A single aspartate, set in a loop, is the only acidic residue in a site otherwise marked by arginines and prolines. The site belongs to a nuclear transport factor 2 family protein from Luteococcus, possibly represented here by just one domain, and the binder is a nanobody (VHH). All structures and effects on binding are computed estimates, and none has been tested by experiment.

Target sequence: MTGLEQEGAGEQQELVELNRRIGEAESAADRDFFEALLCEQFVMQRPTGRLDDRAALLDGLATGAVRRTEQVKVQTFGERRAVVTCLVTKWQETEGGATGPGADAACFHNLRVFIRDGHAAPWRLLAWLNEPHPTR

Starting nanobody: QVKLQESGGGLVQPGESLTLSCAVSVRMDNIIVAGWYRQAPGKQREMVASISINGYTNYLDSVKGRFTVSRDNTKNTVKLQMNSLKPEDTAIYYCNALVEGGSDEDNYWGQGTQVTVSS

A model of the two together, with the target as the first chain:
Amino acid sequence: MTGLEQEGAGEQQELVELNRRIGEAESAADRDFFEALLCEQFVMQRPTGRLDDRAALLDGLATGAVRRTEQVKVQTFGERRAVVTCLVTKWQETEGGATGPGADAACFHNLRVFIRDGHAAPWRLLAWLNEPHPTR
Amino acid sequence: QVKLQESGGGLVQPGESLTLSCAVSVRMDNIIVAGWYRQAPGKQREMVASISINGYTNYLDSVKGRFTVSRDNTKNTVKLQMNSLKPEDTAIYYCNALVEGGSDEDNYWGQGTQVTVSS
């Protein structure tokens, strides 16, 4: 008997979860995750304006920071393209008992461009713009 | 190693001015956001002023209009001009910089400089 797959209804949720997982994977320095996710032509613009390619991102992965992804907004363009924006707060968990970000946490606006070969294909990350956001 | 060194603190009377300077050991174009935090006895550390690489500034409400943060790319410093100082501004002031290294970003802190506004 057919298993029911939820087309379209879960597409937006899939991208929301993927974008939360990106922050977690960065914090874990999960190279395998990014090797699977990144397009060969991947480009990232850093807050300084520097353009990093796939190799630069993979080589720069490091543990030590905690990240929280919020305000994930997904816009799809047909079945093969999506733009996602989100806010990522980054901080160090330290001794002292406090959990979560302090007033000195780094906050970034993110814009990510995803592509895929078709409805059933996995999303791949083509481009990533990262920009500082004033901490409030 | 990224190093931040504050200077310019001291004891002043209400209404006077001070300029804090933060010398940084990295190129200014690698500093994504720089700023000043303060901590008074018995209080949590709070952001006072920040300035991004894009030139956007942010200020604590209670200092807005009195304090000005700036970047001096030629001298590799971040400055805080503090005018019309009040006893409530008494605190240790810390320089902070969010620095983009290779492929990661991290915050660095100075040791702090004391500002005391007597009554």

Residues are numbered sequentially along each chain, not by an antibody scheme. Each mutant is made from and compared with the parent, the best design up to that point.

## Mutant 1: D29E

Asp29, in the binder's CDR1, only grazes target Thr48. D29E is likely a wash for predicted binding, and the parent is kept. Glutamate carries the same charge on a longer side chain but remains just as marginal to Thr48, which suggests that extra reach is of little use here.

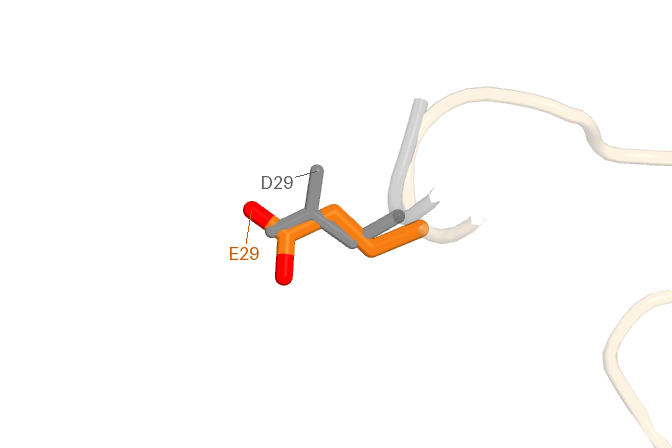
Close-up of D29E, with no target residue near enough to draw; in all close-ups the old side chain is gray, the new one orange and target residues blue. Only one of the repeated predictions is pictured each time, with dashes for its possible hydrogen bonds; some don't hold up in repeat predictions, and the text doesn't count them.

## Mutant 2: I32S and G102N

Binder Ile32, in CDR1, rests against target Pro47 and Pro132, while Gly102, in CDR3, hydrogen-bonds through its backbone to target Arg50. Under I32S and G102N, the predicted affinity moves downward, and neither mutation is retained. The mutant cannot be placed reliably on the target, so its contacts are unknown. A small, polar serine would cover the proline rings poorly, and asparagine could alter the CDR3 backbone, but the two effects cannot be separated.

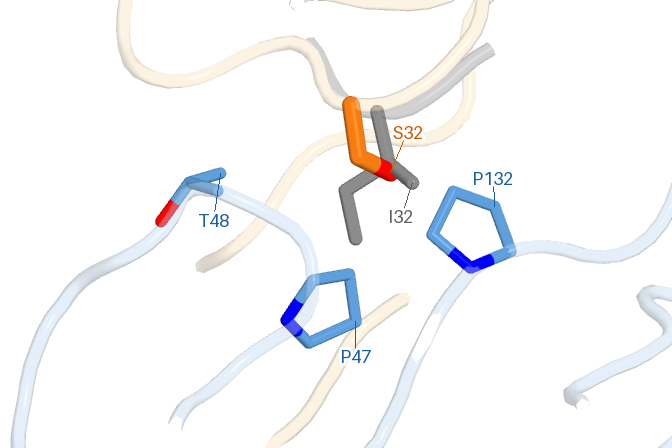
Close-up of I32S with target Pro47, Thr48 and Pro132.

## Mutant 3: L98Y

Leu98, in the binder's CDR3, makes nonpolar contact with Ala106 and Phe108 on a target strand. In the L98Y variant, predicted recognition of the target is far poorer, so leucine stays. No trustworthy binding mode emerges. As this is the only mutation, a reasonable inference is that the longer, stiffer, hydroxyl-tipped tyrosine is harder to accommodate without disturbing its surroundings.

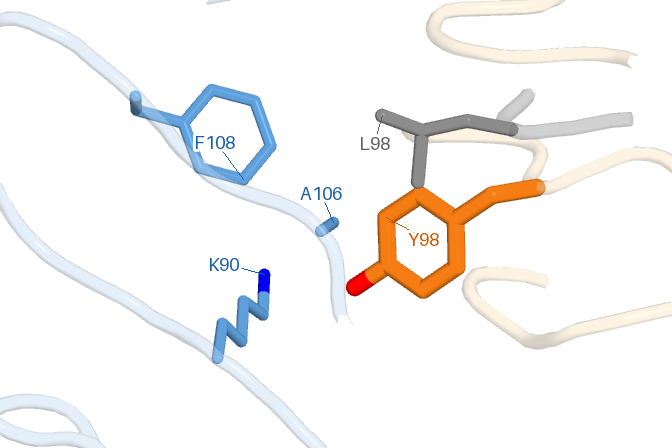
Close-up of L98Y with target Lys90, Ala106 and Phe108.

## Mutant 4: G102P and N107P

Both mutations lie in the binder's CDR3, where the Gly102 backbone bonds to target Arg50 and Asn107 brushes target Asp104. If G102P and N107P were made, binding would probably be improved, according to the modeling, and this mutant becomes the parent. Pro102 preserves the backbone bond to Arg50, Pro107 has no persistent contact with the target, and binder Ser52 now meets target Pro132. Proline restricts backbone rotation, so a loop held closer to its bound shape could explain the gain, although neither mutation can be credited alone.

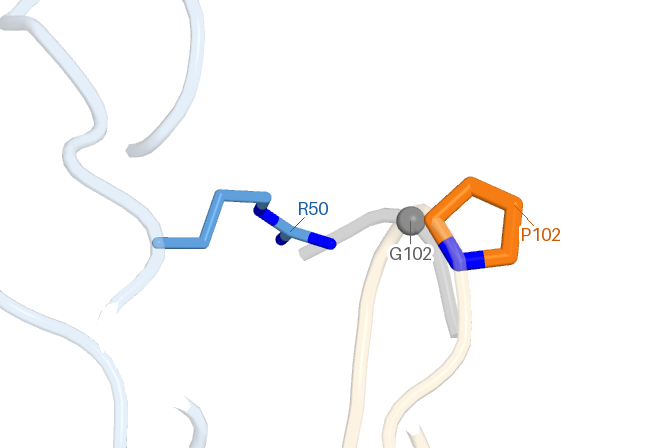
Close-up of G102P with target Arg50.

## Mutant 5: P102V and D106Y

In the binder's CDR3, Pro102 holds the backbone bond to target Arg50, and Asp106 lies at the edge of contact with target Gln92. Seemingly, the P102V/D106Y variant's predicted affinity is much lower than that of the parent, which is kept. The modeling finds no dependable pose. Valine removes the proline's ring constraint, and tyrosine replaces a negative charge with bulk near a largely basic site; either or both may be responsible.

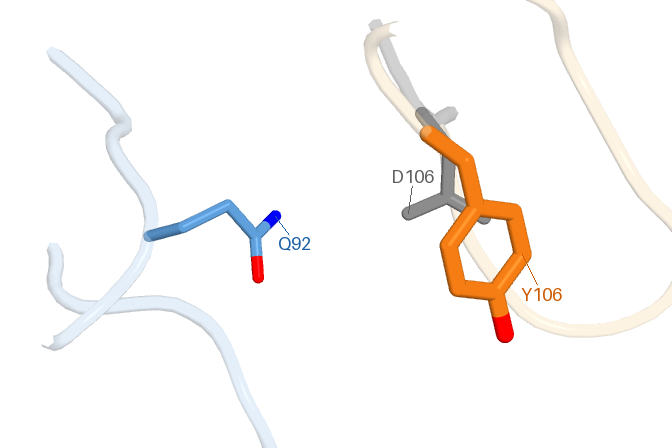
Close-up of D106Y with target Gln92.

## Mutant 6: V33R

Val33, in the binder's CDR1, only just reaches target Pro132. V33R is likely an improvement in predicted binding and is carried forward. Arg33 hydrogen-bonds to the backbone of target Asp104, Ala105 and Arg136 and lies against Ala106, while binder Ser52 loses its contact with Pro132. The long side chain and its guanidinium group apparently reach backbone carbonyls that valine cannot use. A positive residue can therefore suit a basic site if it finds acceptors there.

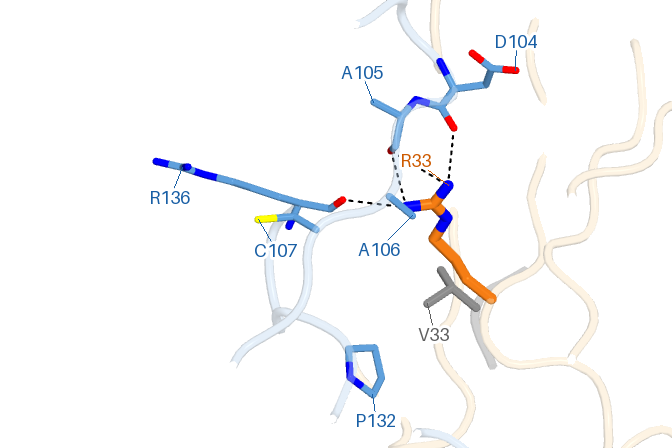
Close-up of V33R with target residues including Asp104, Ala105, Ala106 and Arg136.

## Mutant 7: N58Y and E100F

Binder Asn58, in CDR2, sits against target Thr135. Glu100, in CDR3, forms a salt bridge with target Arg50, hydrogen-bonds to the side chain and backbone of Thr48, and also packs against Arg46 and Thr48. Under N58Y and E100F, the computed affinity drops steeply, and the parent stands. No reliable complex is obtained. Phenylalanine can supply neither the salt bridge nor the side-chain hydrogen bonds, making E100F the more plausible cause, though N58Y is not tested separately.

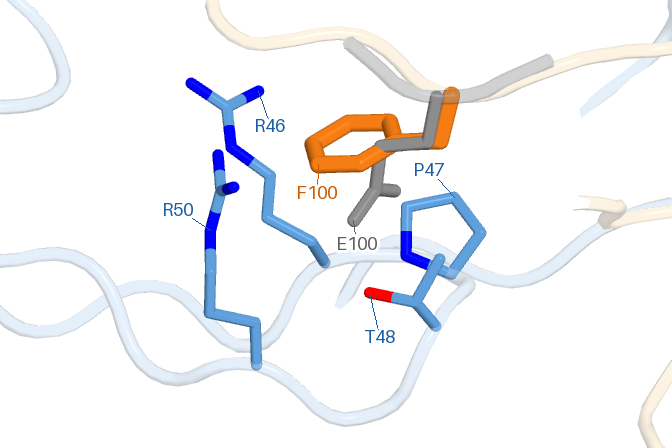
Close-up of E100F with target Arg46, Pro47, Thr48 and Arg50.

## Mutant 8: S52F

Ser52, in the binder's CDR2, has no lasting contact with the target in the current parent. In the S52F variant, predicted recognition is better, and it becomes the new parent. Phe52 lies against Pro132 and Pro134 near the end of the target chain. Elsewhere, binder Glu105 picks up contact with target Phe108, and framework Tyr37 loses a hydrogen bond to the backbone of target Ala103. Aromatic rings pack well against proline, so the gain probably comes from covering surface that serine leaves open.

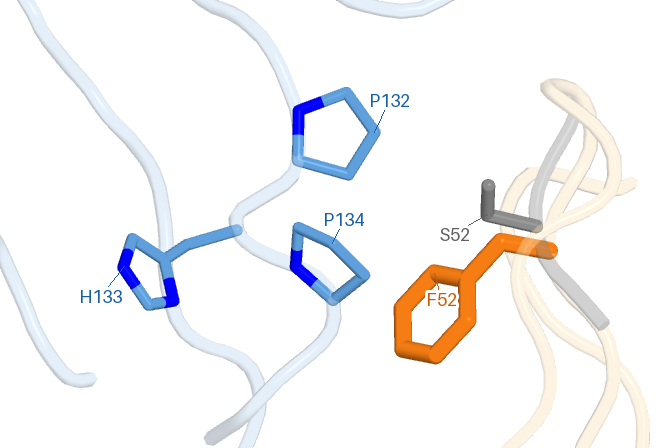
Close-up of S52F with target Pro132, His133 and Pro134.

## Mutant 9: R33G and D106G

Binder Arg33 bonds to the backbone of target Asp104 and Ala105 in this parent, and binder Asp106 skims target Gln92. If R33G and D106G were made, modeled binding would probably be severely compromised, so both are discarded. Gly33 makes no stable contact, while Gly106 remains marginal to Gln92.

The surrounding interface also shifts. Binder Ile32 trades target Pro132 for Phe108, and binder Asn54 now touches Pro132 and bonds to its backbone. Binder Phe52 leaves target Pro134, and binder Leu98 leaves target Ala106. Loss of the arginine anchor would fit the result of V33R, but a looser CDR3 with glycine at 106 may contribute.

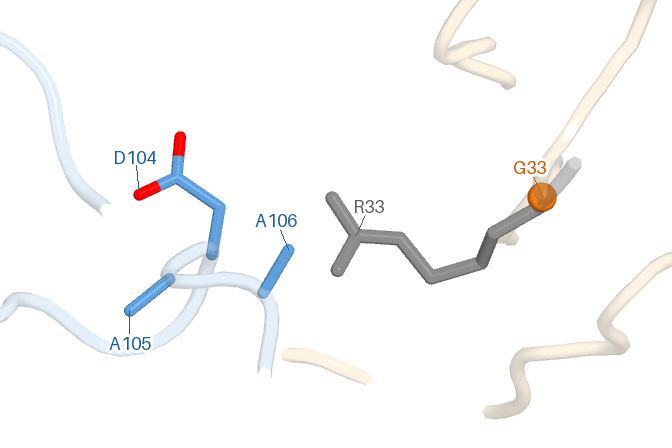
Close-up of R33G with target Asp104, Ala105 and Ala106.

## Mutant 10: I53L and P107T

Binder Ile53, in CDR2, contacts target Thr48, and Pro107, in CDR3, lightly touches target Gln92 and Asp104. Seemingly, the I53L/P107T variant has a higher predicted affinity than the parent, and both mutations are carried forward. Leu53 keeps the Thr48 contact, while Thr107 packs against target Asp104 and hydrogen-bonds to it. Binder Asn96 also gains a bond to that aspartate, Arg33 regains its bond to the backbone of target Arg136, and Phe52 extends to target His133. A hydroxyl can donate to the aspartate where proline cannot, which offers an explanation, but the share owed to I53L is unresolved.

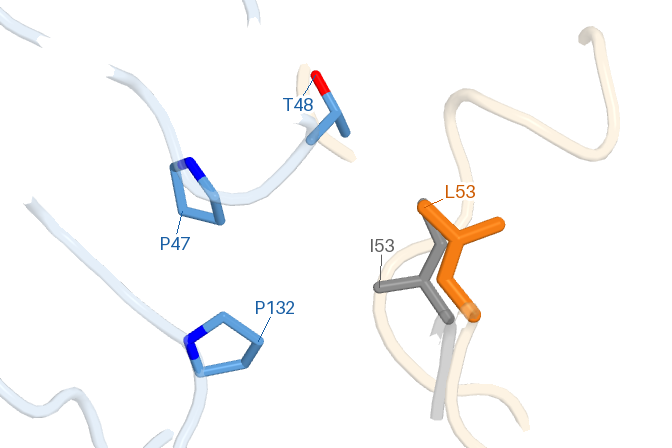
Close-up of I53L with target Pro47, Thr48 and Pro132.

## Mutant 11: D29S

Binder Asp29 is still on the fringe of target Thr48. D29S is likely a wash in terms of computed affinity, and the parent is unchanged. Serine is equally peripheral, and binder Phe52 loses its contact with target His133 at no evident cost. Together with D29E, this suggests that neither length nor charge matters much at position 29.

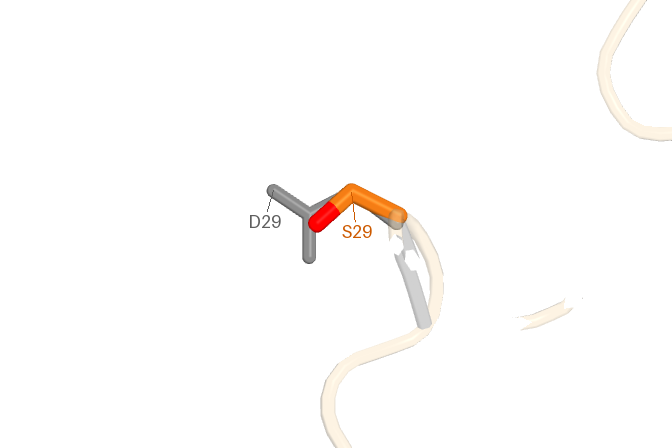
Close-up of D29S, with no target residue near enough to draw.

## Mutant 12: N30D

Asn30, also in the binder's CDR1, makes only glancing contact with target Thr48. Under N30D, the predicted affinity stays about where it is, so asparagine is retained. Asp30 grazes the same threonine and forms no salt bridge. Added negative charge appears to offer little without a basic partner in reach.

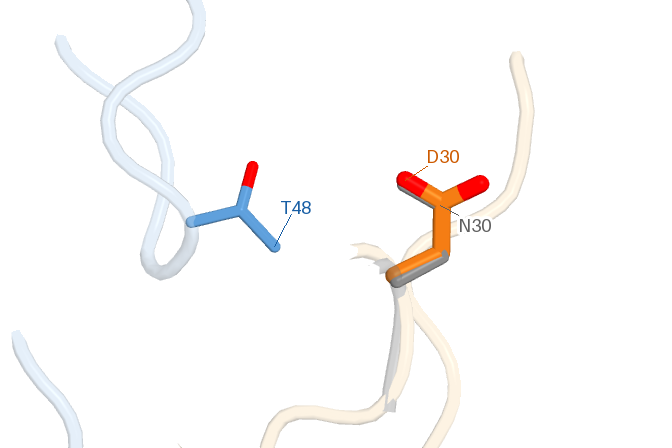
Close-up of N30D with target Thr48.

## Mutant 13: F52S

Binder Phe52 covers target Pro132, His133 and Pro134, and this mutation restores the starting serine. In the F52S variant, predicted recognition is much poorer, and phenylalanine stays. Ser52 has no consistent contact. Binder Asn96 and Thr107 lose their hydrogen bonds to target Asp104, and binder Asp106 loses one to Gln92. New bonds from binder Tyr37 and Asn58 to the backbone of target Ala103 and Thr135, respectively, do not compensate. The ring thus appears both to bury the prolines and to help position the binder for polar contacts elsewhere.

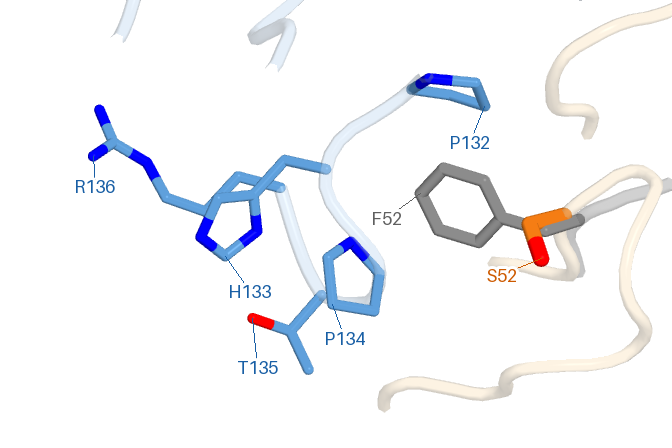
Close-up of F52S with target Pro132, His133, Pro134, Thr135 and Arg136.

## Mutant 14: N96H and L98Y

In the binder's CDR3, Asn96 hydrogen-bonds to target Asp104, and Leu98 rests on target Ala106 and Phe108. If N96H and L98Y were made, binding would be expected to suffer greatly, and the parent is kept.

Tyr98 retains the leucine's contacts and adds a hydrogen bond to target Lys90, and binder Tyr37 bonds to the backbone of target Ala103. However, His96 scarcely reaches target Asp104, which also loses its bonds from binder Thr107 and Trp109 and its packing with Tyr37. The larger side chains may unsettle the group surrounding the aspartate. L98Y is also unfavorable alone in an earlier parent, so the loss cannot simply be assigned to histidine.

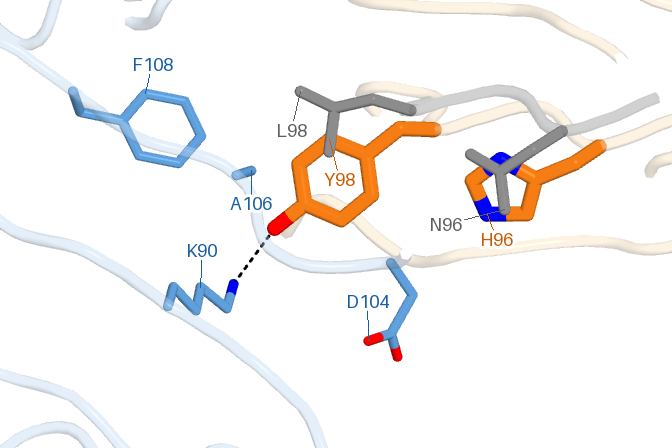
Close-up of N96H and L98Y with target Lys90, Asp104, Ala106 and Phe108.

## Mutant 15: Y56W

Tyr56, in the binder's CDR2, lies against target Pro134. Seemingly, the Y56W variant's predicted affinity is about the same as that of the parent, which remains in place. Trp56 meets the same proline and finds no new partner, so either aromatic ring appears sufficient.

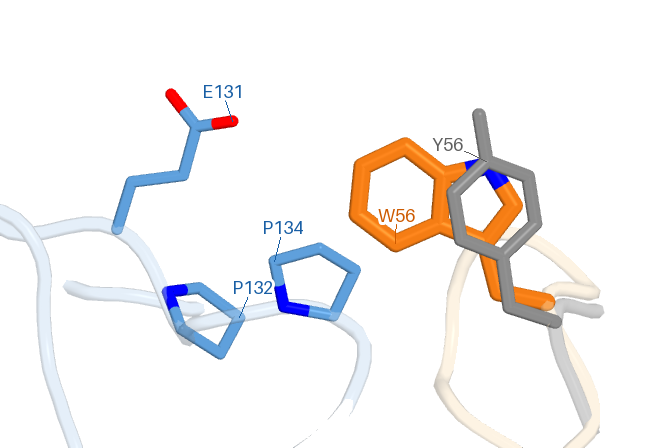
Close-up of Y56W with target Glu131, Pro132 and Pro134.

## The resulting design and the target's preferences

The best design overall is mutant 10, which differs from the start by V33R, S52F, I53L, G102P and N107T. It is predicted to bind far better than the starting nanobody, with a confidently modeled interface.

Final nanobody: QVKLQESGGGLVQPGESLTLSCAVSVRMDNIIRAGWYRQAPGKQREMVASIFLNGYTNYLDSVKGRFTVSRDNTKNTVKLQMNSLKPEDTAIYYCNALVEGPSDEDTYWGQGTQVTVSS

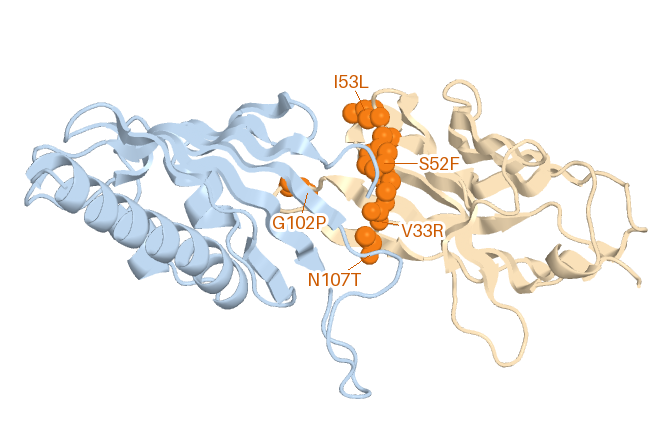
The final complex, with the target in pale blue, the binder in pale orange and side chains that differ from the start as orange spheres.

The predictions favor an acidic CDR3 against the target's basic residues. Binder Glu100 pairs with target Arg50, binder Asp104 with Arg67 and Lys90, and binder Glu105 with Arg46 and Lys90, although the last two binder positions are never varied. The target's own Asp104 is best served by hydrogen-bond donors, namely binder Asn96, Thr107 and framework Trp109, while Arg33 engages the target backbone there.

On the nonpolar surfaces, the models favor phenylalanine at binder position 52 over target Pro132 to Pro134, an aromatic ring at 56, and leucine at 98 against Ala106 and Phe108. The best design also has aliphatic residues at 32 and 53 and proline at 102, none tested in isolation. The clearest support is for Arg33 and Phe52, whereas positions 29 and 30 are indifferent to the mutations tried. The predictions argue against tyrosine at 98 and serine at 52 and, less directly, against removing the charged side chains at 33, 100 and 106 or disturbing the donors around target Asp104.